Redesigning an antibody against a lipoyl-binding domain

The target, a lipoyl-binding domain-containing protein from Bacillota: MMVEVQVPMIGQSGMDVKIEVWLAEEGAHIEKGEPLYELSNEKLNQEIESPATGILVKILVPEGETVAVGDILAHIEE

The starting antibody Fv: VH: QVQLKESGPGLVAPSQSLSITCTVSGFSLTDYNVHWVRQPPGKGLEWLGIIKVLDEIYYDSALMSRLSISKDNSKSQVFLKMNSLQSTDTAMYYCASRSVRLRNLEDYWGQGTLVTVSA VL: DVLMTQTPLSLPVSLGDQASISCRSSQILLKYGVETYPEWYLQKPGQSPKLLIYKNRQAHSGVPDRFSGSGSGTDFTLKISGVEAEDLGVYYCFQGSQSPYTFGGGTQLEIK

In silico complex, binder last:
Amino acid sequence: MMVEVQVPMIGQSGMDVKIEVWLAEEGAHIEKGEPLYELSNEKLNQEIESPATGILVKILVPEGETVAVGDILAHIEE
Amino acid sequence: QVQLKESGPGLVAPSQSLSITCTVSGFSLTDYNVHWVRQPPGKGLEWLGIIKVLDEIYYDSALMSRLSISKDNSKSQVFLKMNSLQSTDTAMYYCASRSVRLRNLEDYWGQGTLVTVSA
Amino acid sequence: DVLMTQTPLSLPVSLGDQASISCRSSQILLKYGVETYPEWYLQKPGQSPKLLIYKNRQAHSGVPDRFSGSGSGTDFTLKISGVEAEDLGVYYCFQGSQSPYTFGGGTQLEIK
């Protein structure tokens, strides 16, 4: 089953954030709740936990890109 | 305890083929990309290729026609084959692993195996 | 192919000195279209290379704080603040972003 990793709501809805760093490469086995990437905006930098356990099969949005809530960042294969 | 160990033929005649096996322990090949690197005696490091966790393979462009990398995850082994050996292929050959989890980055090298190409 | 050029080839120092090693790439290092940085390795005499610097930071907790990376674009520097005897060996910069991946030619750090 394919899980879409989406940008979560941080603060007010619709705020743009930047992918600060990915904490895994494609191919990594990731556990639900494990820190997977970091987001930042002007006020905070926050680790975001994986929503699923599985293989990170694709990263769609690289480090440094600005994203919005709901954007699909990656795919995890359960 | 993590270990990578290269096992190769030692002495090889020119024009023949080289096969090296990298046997890993202490981690799973499903969690690490593996590079092959060589070092001619008294010279610098030369990258040969990589096999990634999802089985993508990339090679040095000058050597790619002579190289083949493969792996068997169930045996914890990575293989390097090189055809048409010449004396300039004499080098210490290393396998090196890099974790695909980056929060606690892990980079492990074998001790290397010397391959001498001589008549 | 990306060429990585290191200078100097040999760097004699006294213990306690600051050392700086330069690495220049023949083009901006890009991974998925985004600028990135070389890695730095140390190979001590008789040993396999060990990773020191990743994304301009110490690669792991075992790397002493005296090592740091800097630079952007095509110009990169490894600095060692207060060289110790255990730091002697050959330093390599490495780009692992654009295939084929390439090492610099190496810089030998040695005691005067």
């Amino acid at each position: 089953m394919m899980v879409e990793v989406q940008v979560p709501m941080i603060g007010q809805s619709g705020m743009d954030v930047k992918i600060e760093v990915w904490l895994a490469e494609e191919g990594a086995h990731i556990e639900k709740g494990e820190p997977l990437y970091e987001l930042s905006n002007e006020k905070l930098n926050q680790e975001i936990e994986s929503p699923a356990t599985g293989i990170l099969v694709k990263i769609l949005v690289p480090e440094g890109e600005t994203v919005a809530v709901g954007d699909i960042l990656a795919h995890i294969e359960e | 305890q993590v270990q990578l160990k290269e096992s190769g033929p030692g002495l090889v005649a020119p024009s023949q083929s080289l096969s090296i096996t990298c046997t890993v322990s202490g981690f799973s090949l499903t969690d690490y990309n593996v590079h092959w690197v060589r070092q001619p005696p008294g010279k610098g490091l030369e990258w040969l290729g990589i096999i990634k966790v999802l089985d993508e393979i990339y090679y040095d462009s000058a050597l790619m026609s002579r190289l083949s990398i493969s792996k068997d995850n169930s045996k914890s082994q990575v293989f390097l084959k090189m055809n048409s050996l010449q004396s300039t292929d004499t080098a210490m050959y290393y396998c090196a692993s890099r974790s695909v989890r980056l929060r606690n980055l892990e980079d492990y090298w074998g001790q290397g195996t010397l391959v001498t190409v001589s008549a | 192919d990306v060429l990585m050029t290191q200078t100097p080839l040999s760097l004699p120092v006294s213990l306690g000195d600051q050392a700086s090693i330069s690495c220049r790439s023949s083009q901006i290092l890009l991974k998925y279209g985004v600028e990135t940085y070389p890695e730095w390795y140390l190979q001590k005499p008789g040993q396999s290379p060990k990773l020191l610097i990743y994304k301009n930071r110490q690669a792991h907790s075992g790397v002493p704080d005296r090592f740091s990376g800097s630079g952007s674009g095509t110009d990169f520097t490894l600095k060692i603040s207060g060289v110790e005897a255990e730091d002697l060996g050959v330093y390599y910069c490495f780009q692992g972003s654009q295939s084929p991946y390439t090492f610099g030619g190496g810089t030998q750090l040695e005691i005067k």

The site is an acidic stretch of strands and loops, spanning target residues 22–35, Glu47 and 57–65. Antibody residues carry VH or VL and are numbered sequentially along each chain; all others belong to the target. Every structure and binding effect here is computed, not measured. Each mutant is built on the baseline, the best design so far.

1. VH Asp31 has no steady contact, while VH Val100 pairs backbones with Glu25 and packs against Glu25 and Ala28. Do VH D31Y and V100A together make a weaker binder? Prediction: yes, much weaker. No reliable pose emerges. Alanine offers less packing surface, but either substitution could be responsible.

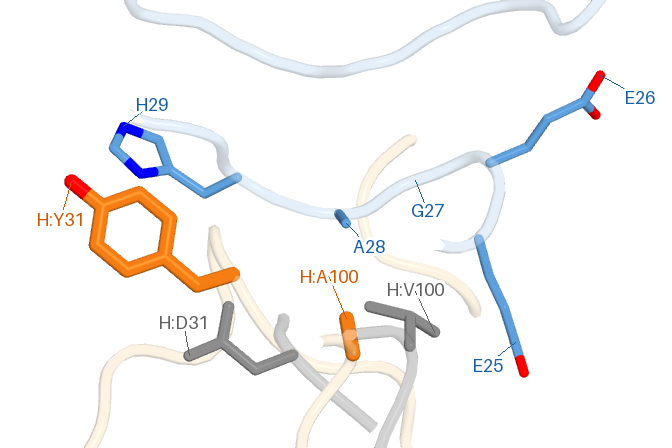
VH D31Y and V100A (old side chains gray, new orange) near target residues Glu25 to His29 (blue). Only one of the repeated predictions is pictured each time, with dashes for its possible hydrogen bonds; a bond that most other predictions lack is treated as absent in the text.

2. VH V100S changes only the valine lying against Glu25 and Ala28. Does it leave binding intact? Prediction: no, it badly impairs it. The complex again has no convincing arrangement, suggesting that a small polar group cannot replace valine's nonpolar contact.

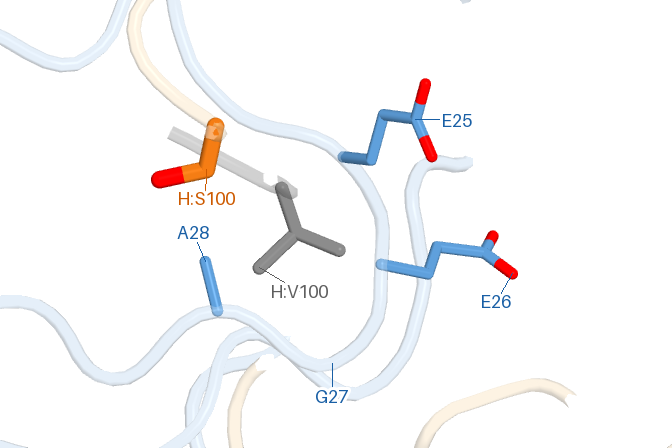
VH V100S, laid onto the baseline's pose, beside Glu25 to Ala28.

3. VH V100I adds one carbon to that same valine. Does it compromise binding relative to the baseline? Prediction: yes, it does. Isoleucine keeps the contacts and also reaches Gly27, so the space is probably sized for valine.

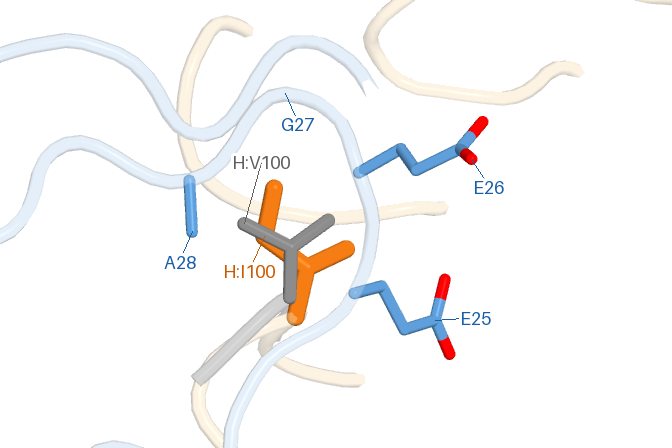
VH V100I beside Glu25 to Ala28.

4. VL Val34 rests on Pro62. Does VL V34H make a weaker binder? Prediction: not weaker; stronger, in fact. Histidine lies along Glu63, Gly64 and Glu65 and hydrogen-bonds to Glu65. A polar ring likely suits this acidic stretch better. The mutant becomes the baseline.

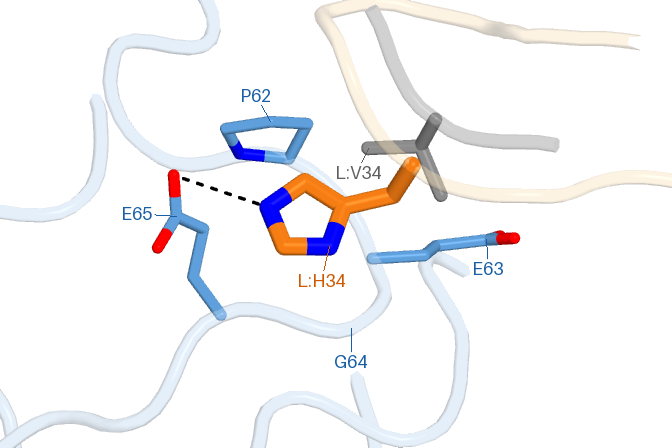
VL V34H beside Pro62 to Glu65.

5. VH Val53 sits against Gly27. Does VH V53P leave binding intact? Prediction: no, it impairs it severely. Proline only grazes Gly27. VL Lys31 gains a salt bridge to Glu25 and VL Tyr32 meets Ile59, but packing on Glu25, Glu26 and Gly64 is lost. Proline's constrained backbone may reshape CDR-H2 and shift the antibody.

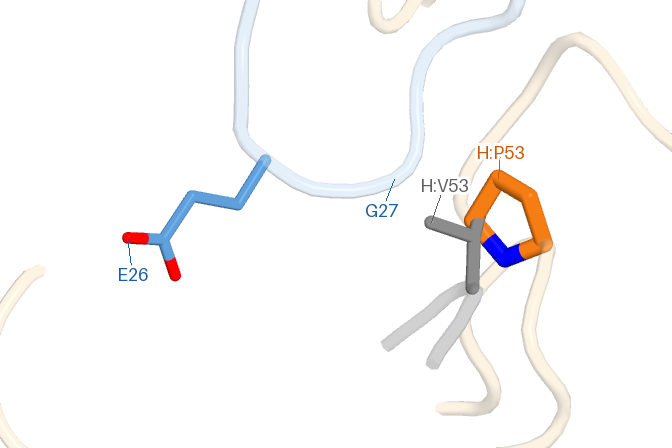
VH V53P near Glu26 and Gly27.

6. VH Leu102 makes a backbone hydrogen bond with Leu23 and covers Leu23, Ala24 and Glu25. Does VH L102V compromise binding? Prediction: yes, heavily. The backbone bond survives, but valine misses Glu25 and seems too short to fill this spot.

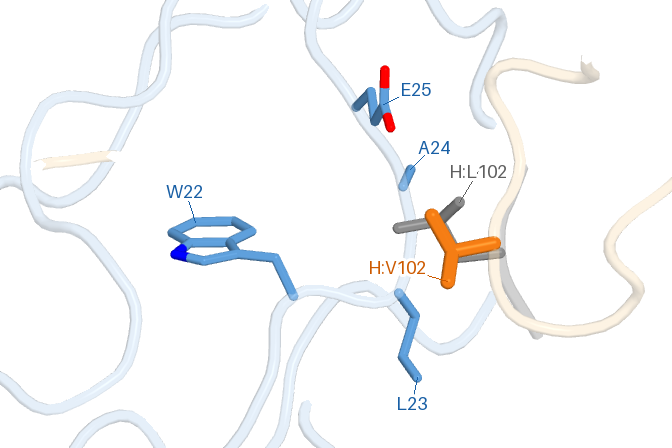
VH L102V beside Trp22 to Glu25.

7. VH L102Y puts an aromatic ring in place of the leucine spanning Leu23 to Glu25. Is this a weaker binder? Prediction: not weaker, just about equivalent. Tyrosine preserves the contacts and adds a hydrogen bond to Glu25. Reach and nonpolar bulk apparently matter more than that bond. The baseline keeps leucine.

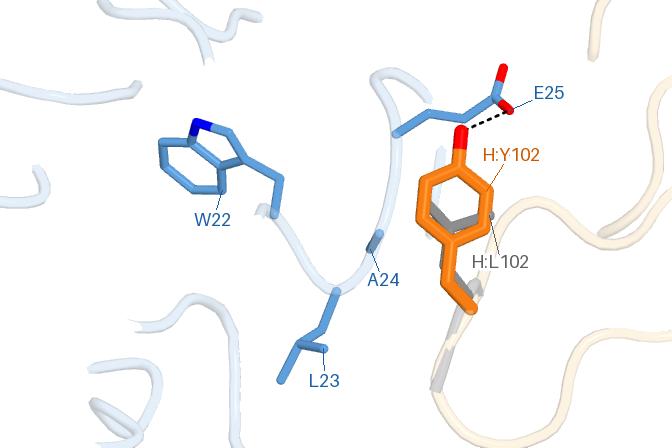
VH L102Y beside Trp22 to Glu25.

8. Next to that leucine, VH Arg103 leans on Pro35 and forms a salt bridge with Glu47. Do VH L102N and R103A leave binding intact? Prediction: no, they greatly impair it. The model finds no dependable pose. Both substitutions remove nonpolar surface, and their effects cannot be separated.

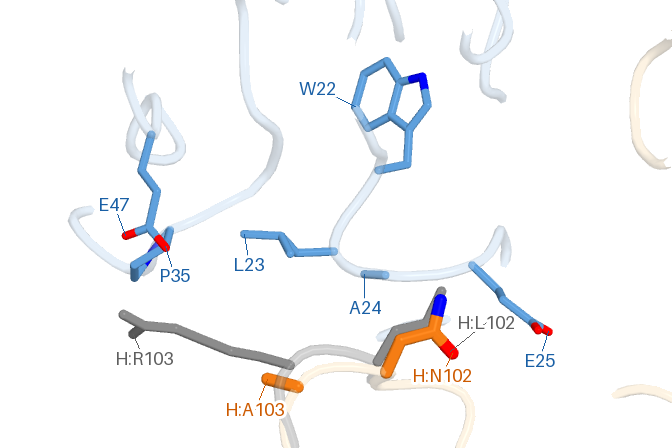
VH L102N and R103A with Trp22 to Glu25, Pro35 and Glu47.

9. VH R103I replaces the arginine touching Pro35 and Glu47 with an uncharged side chain. Does it compromise binding? Prediction: no, it roughly matches the baseline. Isoleucine gives up the salt bridge and packs against Leu23 and Pro35, which may compensate. Arginine stays.

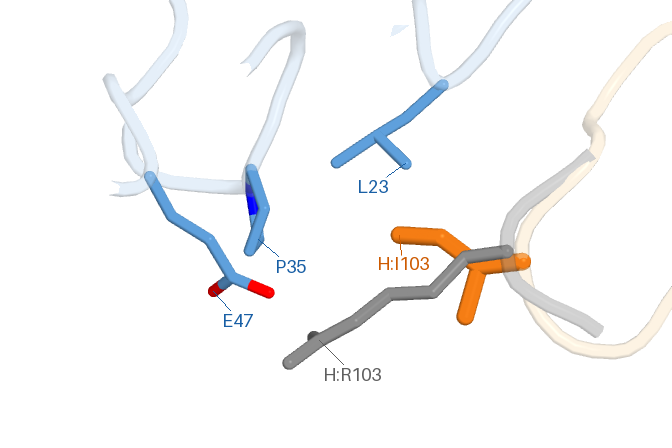
VH R103I with Leu23, Pro35 and Glu47.

10. VL His34 lines Glu63 to Glu65 and hydrogen-bonds to Glu65. Does VL H34Y make a weaker binder? Prediction: yes, a weaker one. Tyrosine covers Pro62 through Glu65, and VL Lys31 gains a salt bridge to Glu25, but the hydrogen bond disappears. The larger ring may fit less well.

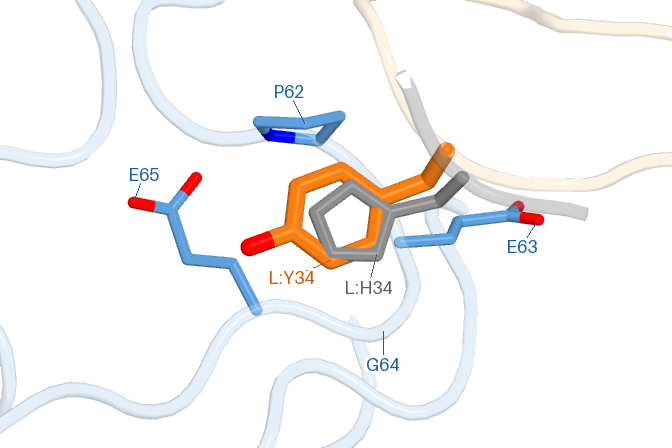
VL H34Y beside Pro62 to Glu65.

11. VH L102D introduces a negative charge where leucine covers Leu23 to Glu25. Does it leave binding intact? Prediction: no, it impairs it sharply. No credible pose remains. Aspartate probably both sacrifices packing and repels Glu25.

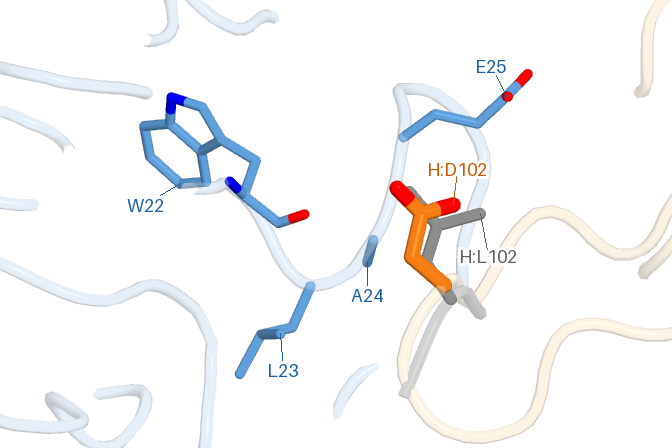
VH L102D near Trp22 to Glu25.

12. VH Asn33 hydrogen-bonds to Glu25. Does VH N33L compromise binding? Prediction: yes, severely. Leucine is similar in size but holds no lasting contact. It cannot donate a side-chain hydrogen bond, which likely deprives the carboxylate of a partner.

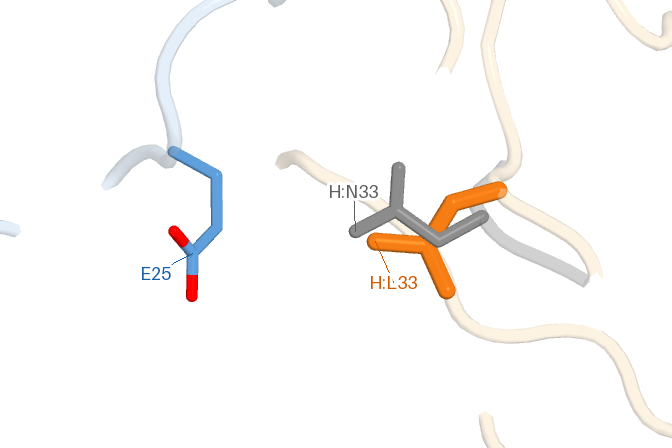
VH N33L near Glu25.

13. VH Leu54 packs against Glu26 and Gly27, and VL Lys55 forms a salt bridge with Glu63. Do VH L54F and VL K55Q make a weaker binder? Prediction: yes, far weaker. The pose becomes uncertain. Added bulk, lost charge or both could be the cause.

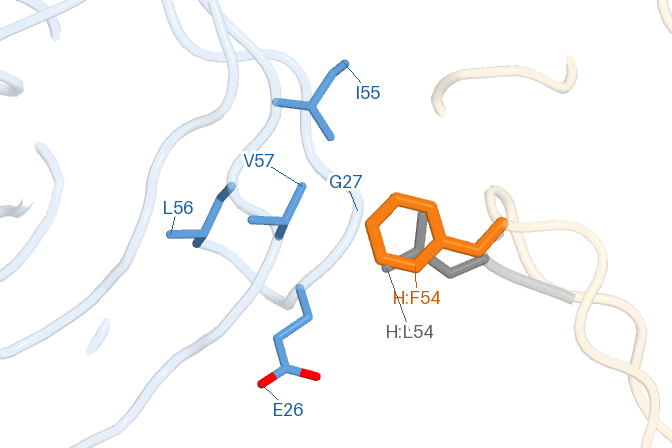
VH L54F near Glu26, Gly27 and Ile55 to Val57.

14. VH Arg101 hydrogen-bonds to the His29 backbone and pairs with Glu34, while VL Gly96 has no steady contact. Do VH R101K and VL G96S leave binding intact? Prediction: yes, and they improve it. Lysine keeps both interactions, and serine stays off the target. VH Arg103 loses Pro35 and VL His34 loses Glu65, so the contacts do not explain the gain. Neither substitution can be credited alone, and both join the baseline.

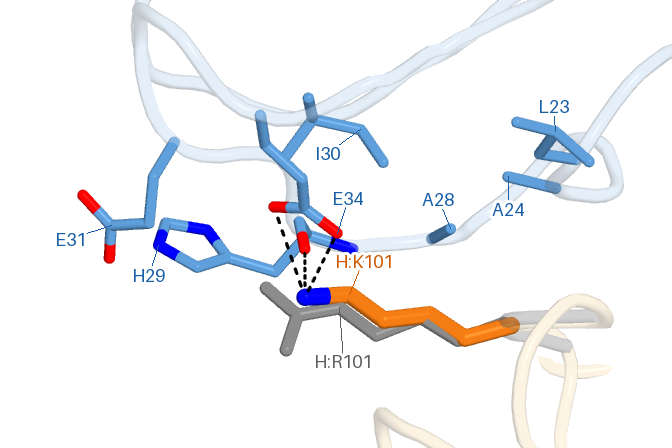
VH R101K with Ala28 to Glu31 and Glu34.

15. VH L54G removes the side chain resting on Glu26 and Gly27. Does it compromise binding? Prediction: yes, it does. Glycine makes no steady contact, VH Val100 stops packing on Glu25, and VL Tyr32 leaves Pro62. New packing by VH Lys101 and VH Arg103 apparently cannot make up the loss.

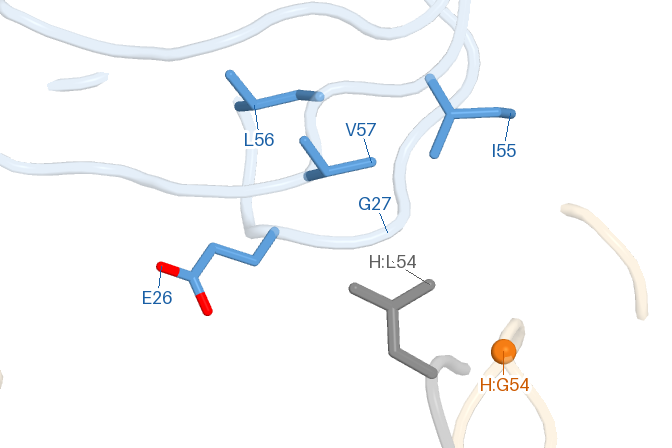
VH L54G near Glu26, Gly27 and Ile55 to Val57.

16. VL Tyr32 lies against Pro62. Does VL Y32R make a weaker binder? Prediction: no, a stronger one. Arginine retains that contact and hydrogen-bonds to the backbones of Ile59 and Leu60, while VL His34 regains Glu65. A long, positive donor probably suits the backbone carbonyls of this acidic surface. This is the new baseline.

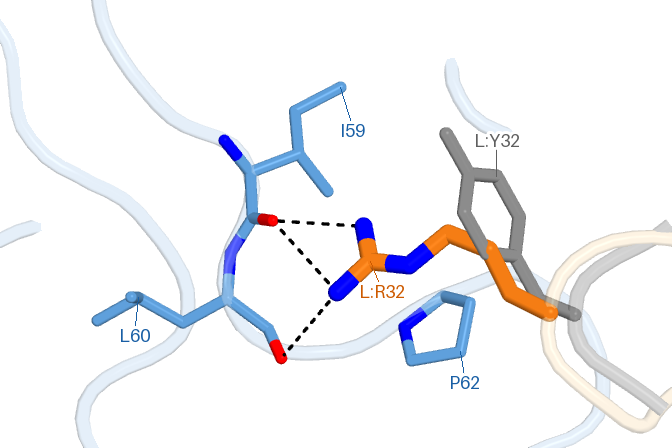
VL Y32R with Ile59, Leu60 and Pro62.

17. VL His34 again touches Glu63 to Glu65, hydrogen bond included. Does VL H34R leave binding intact? Prediction: no, it impairs it. Arginine bonds to the Gly64 backbone and forms a salt bridge with Glu65, but leaves Glu63. VL Arg32 loses its Leu60 bond, pairs with Glu26 and nears the like-charged Lys58, while VH Leu102 slips off Glu25. These disturbances may outweigh the new salt bridges.

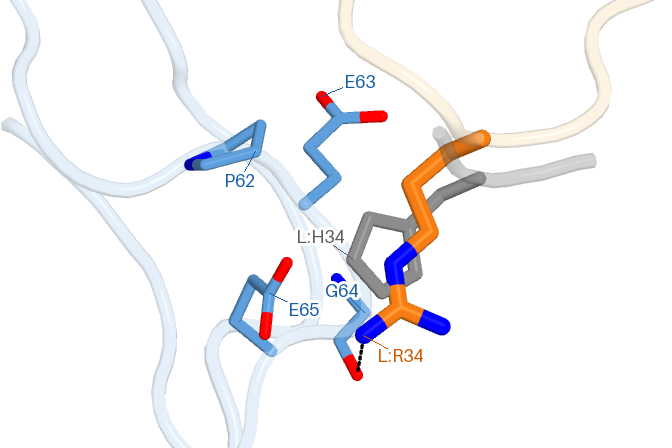
VL H34R beside Pro62 to Glu65.

The best design is mutant 16, which carries VH R101K and VL Y32R, V34H and G96S. It is predicted to bind far better than the start, with a confidently modelled interface.

Its sequences: VH: QVQLKESGPGLVAPSQSLSITCTVSGFSLTDYNVHWVRQPPGKGLEWLGIIKVLDEIYYDSALMSRLSISKDNSKSQVFLKMNSLQSTDTAMYYCASRSVKLRNLEDYWGQGTLVTVSA VL: DVLMTQTPLSLPVSLGDQASISCRSSQILLKRGHETYPEWYLQKPGQSPKLLIYKNRQAHSGVPDRFSGSGSGTDFTLKISGVEAEDLGVYYCFQSSQSPYTFGGGTQLEIK

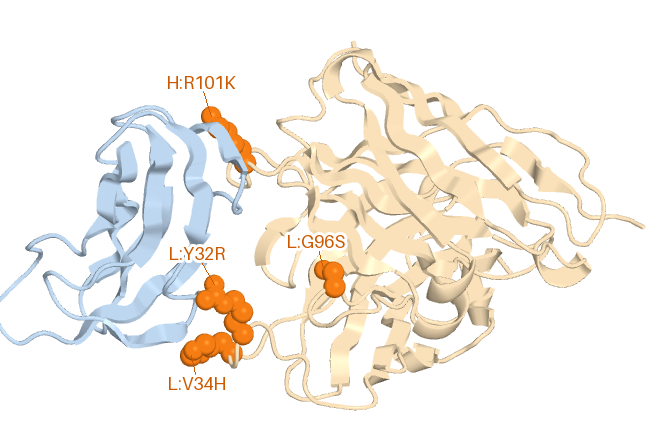
The final complex, with the target pale blue, the antibody pale orange and the substituted side chains as orange spheres.

So what does this target want? The predictions favor a closely fitted CDR-H3, with VH positions 100 and 102 bonding backbone to backbone with Glu25 and Leu23. Position 100 prefers valine, and 102 needs a long nonpolar or aromatic side chain, such as leucine or tyrosine. VH 101 holds His29 and Glu34 as either lysine or arginine, and VH 103 accepts arginine or isoleucine. Around them, the models favor a hydrogen-bond donor at VH 33 for Glu25, with VH Val53 and VH Leu54 covering Gly27. In the light chain they favor VL Arg32 for the Ile59–Leu60 backbone and VL His34 along Glu63 to Glu65.

They argue against shrinking or enlarging VH Val100, short or acidic residues at VH 102, proline at VH 53, glycine at VH 54, and side chains larger than histidine at VL 34. Even on this acidic surface, an extra salt bridge does not assure better predicted binding when neighboring contacts give way.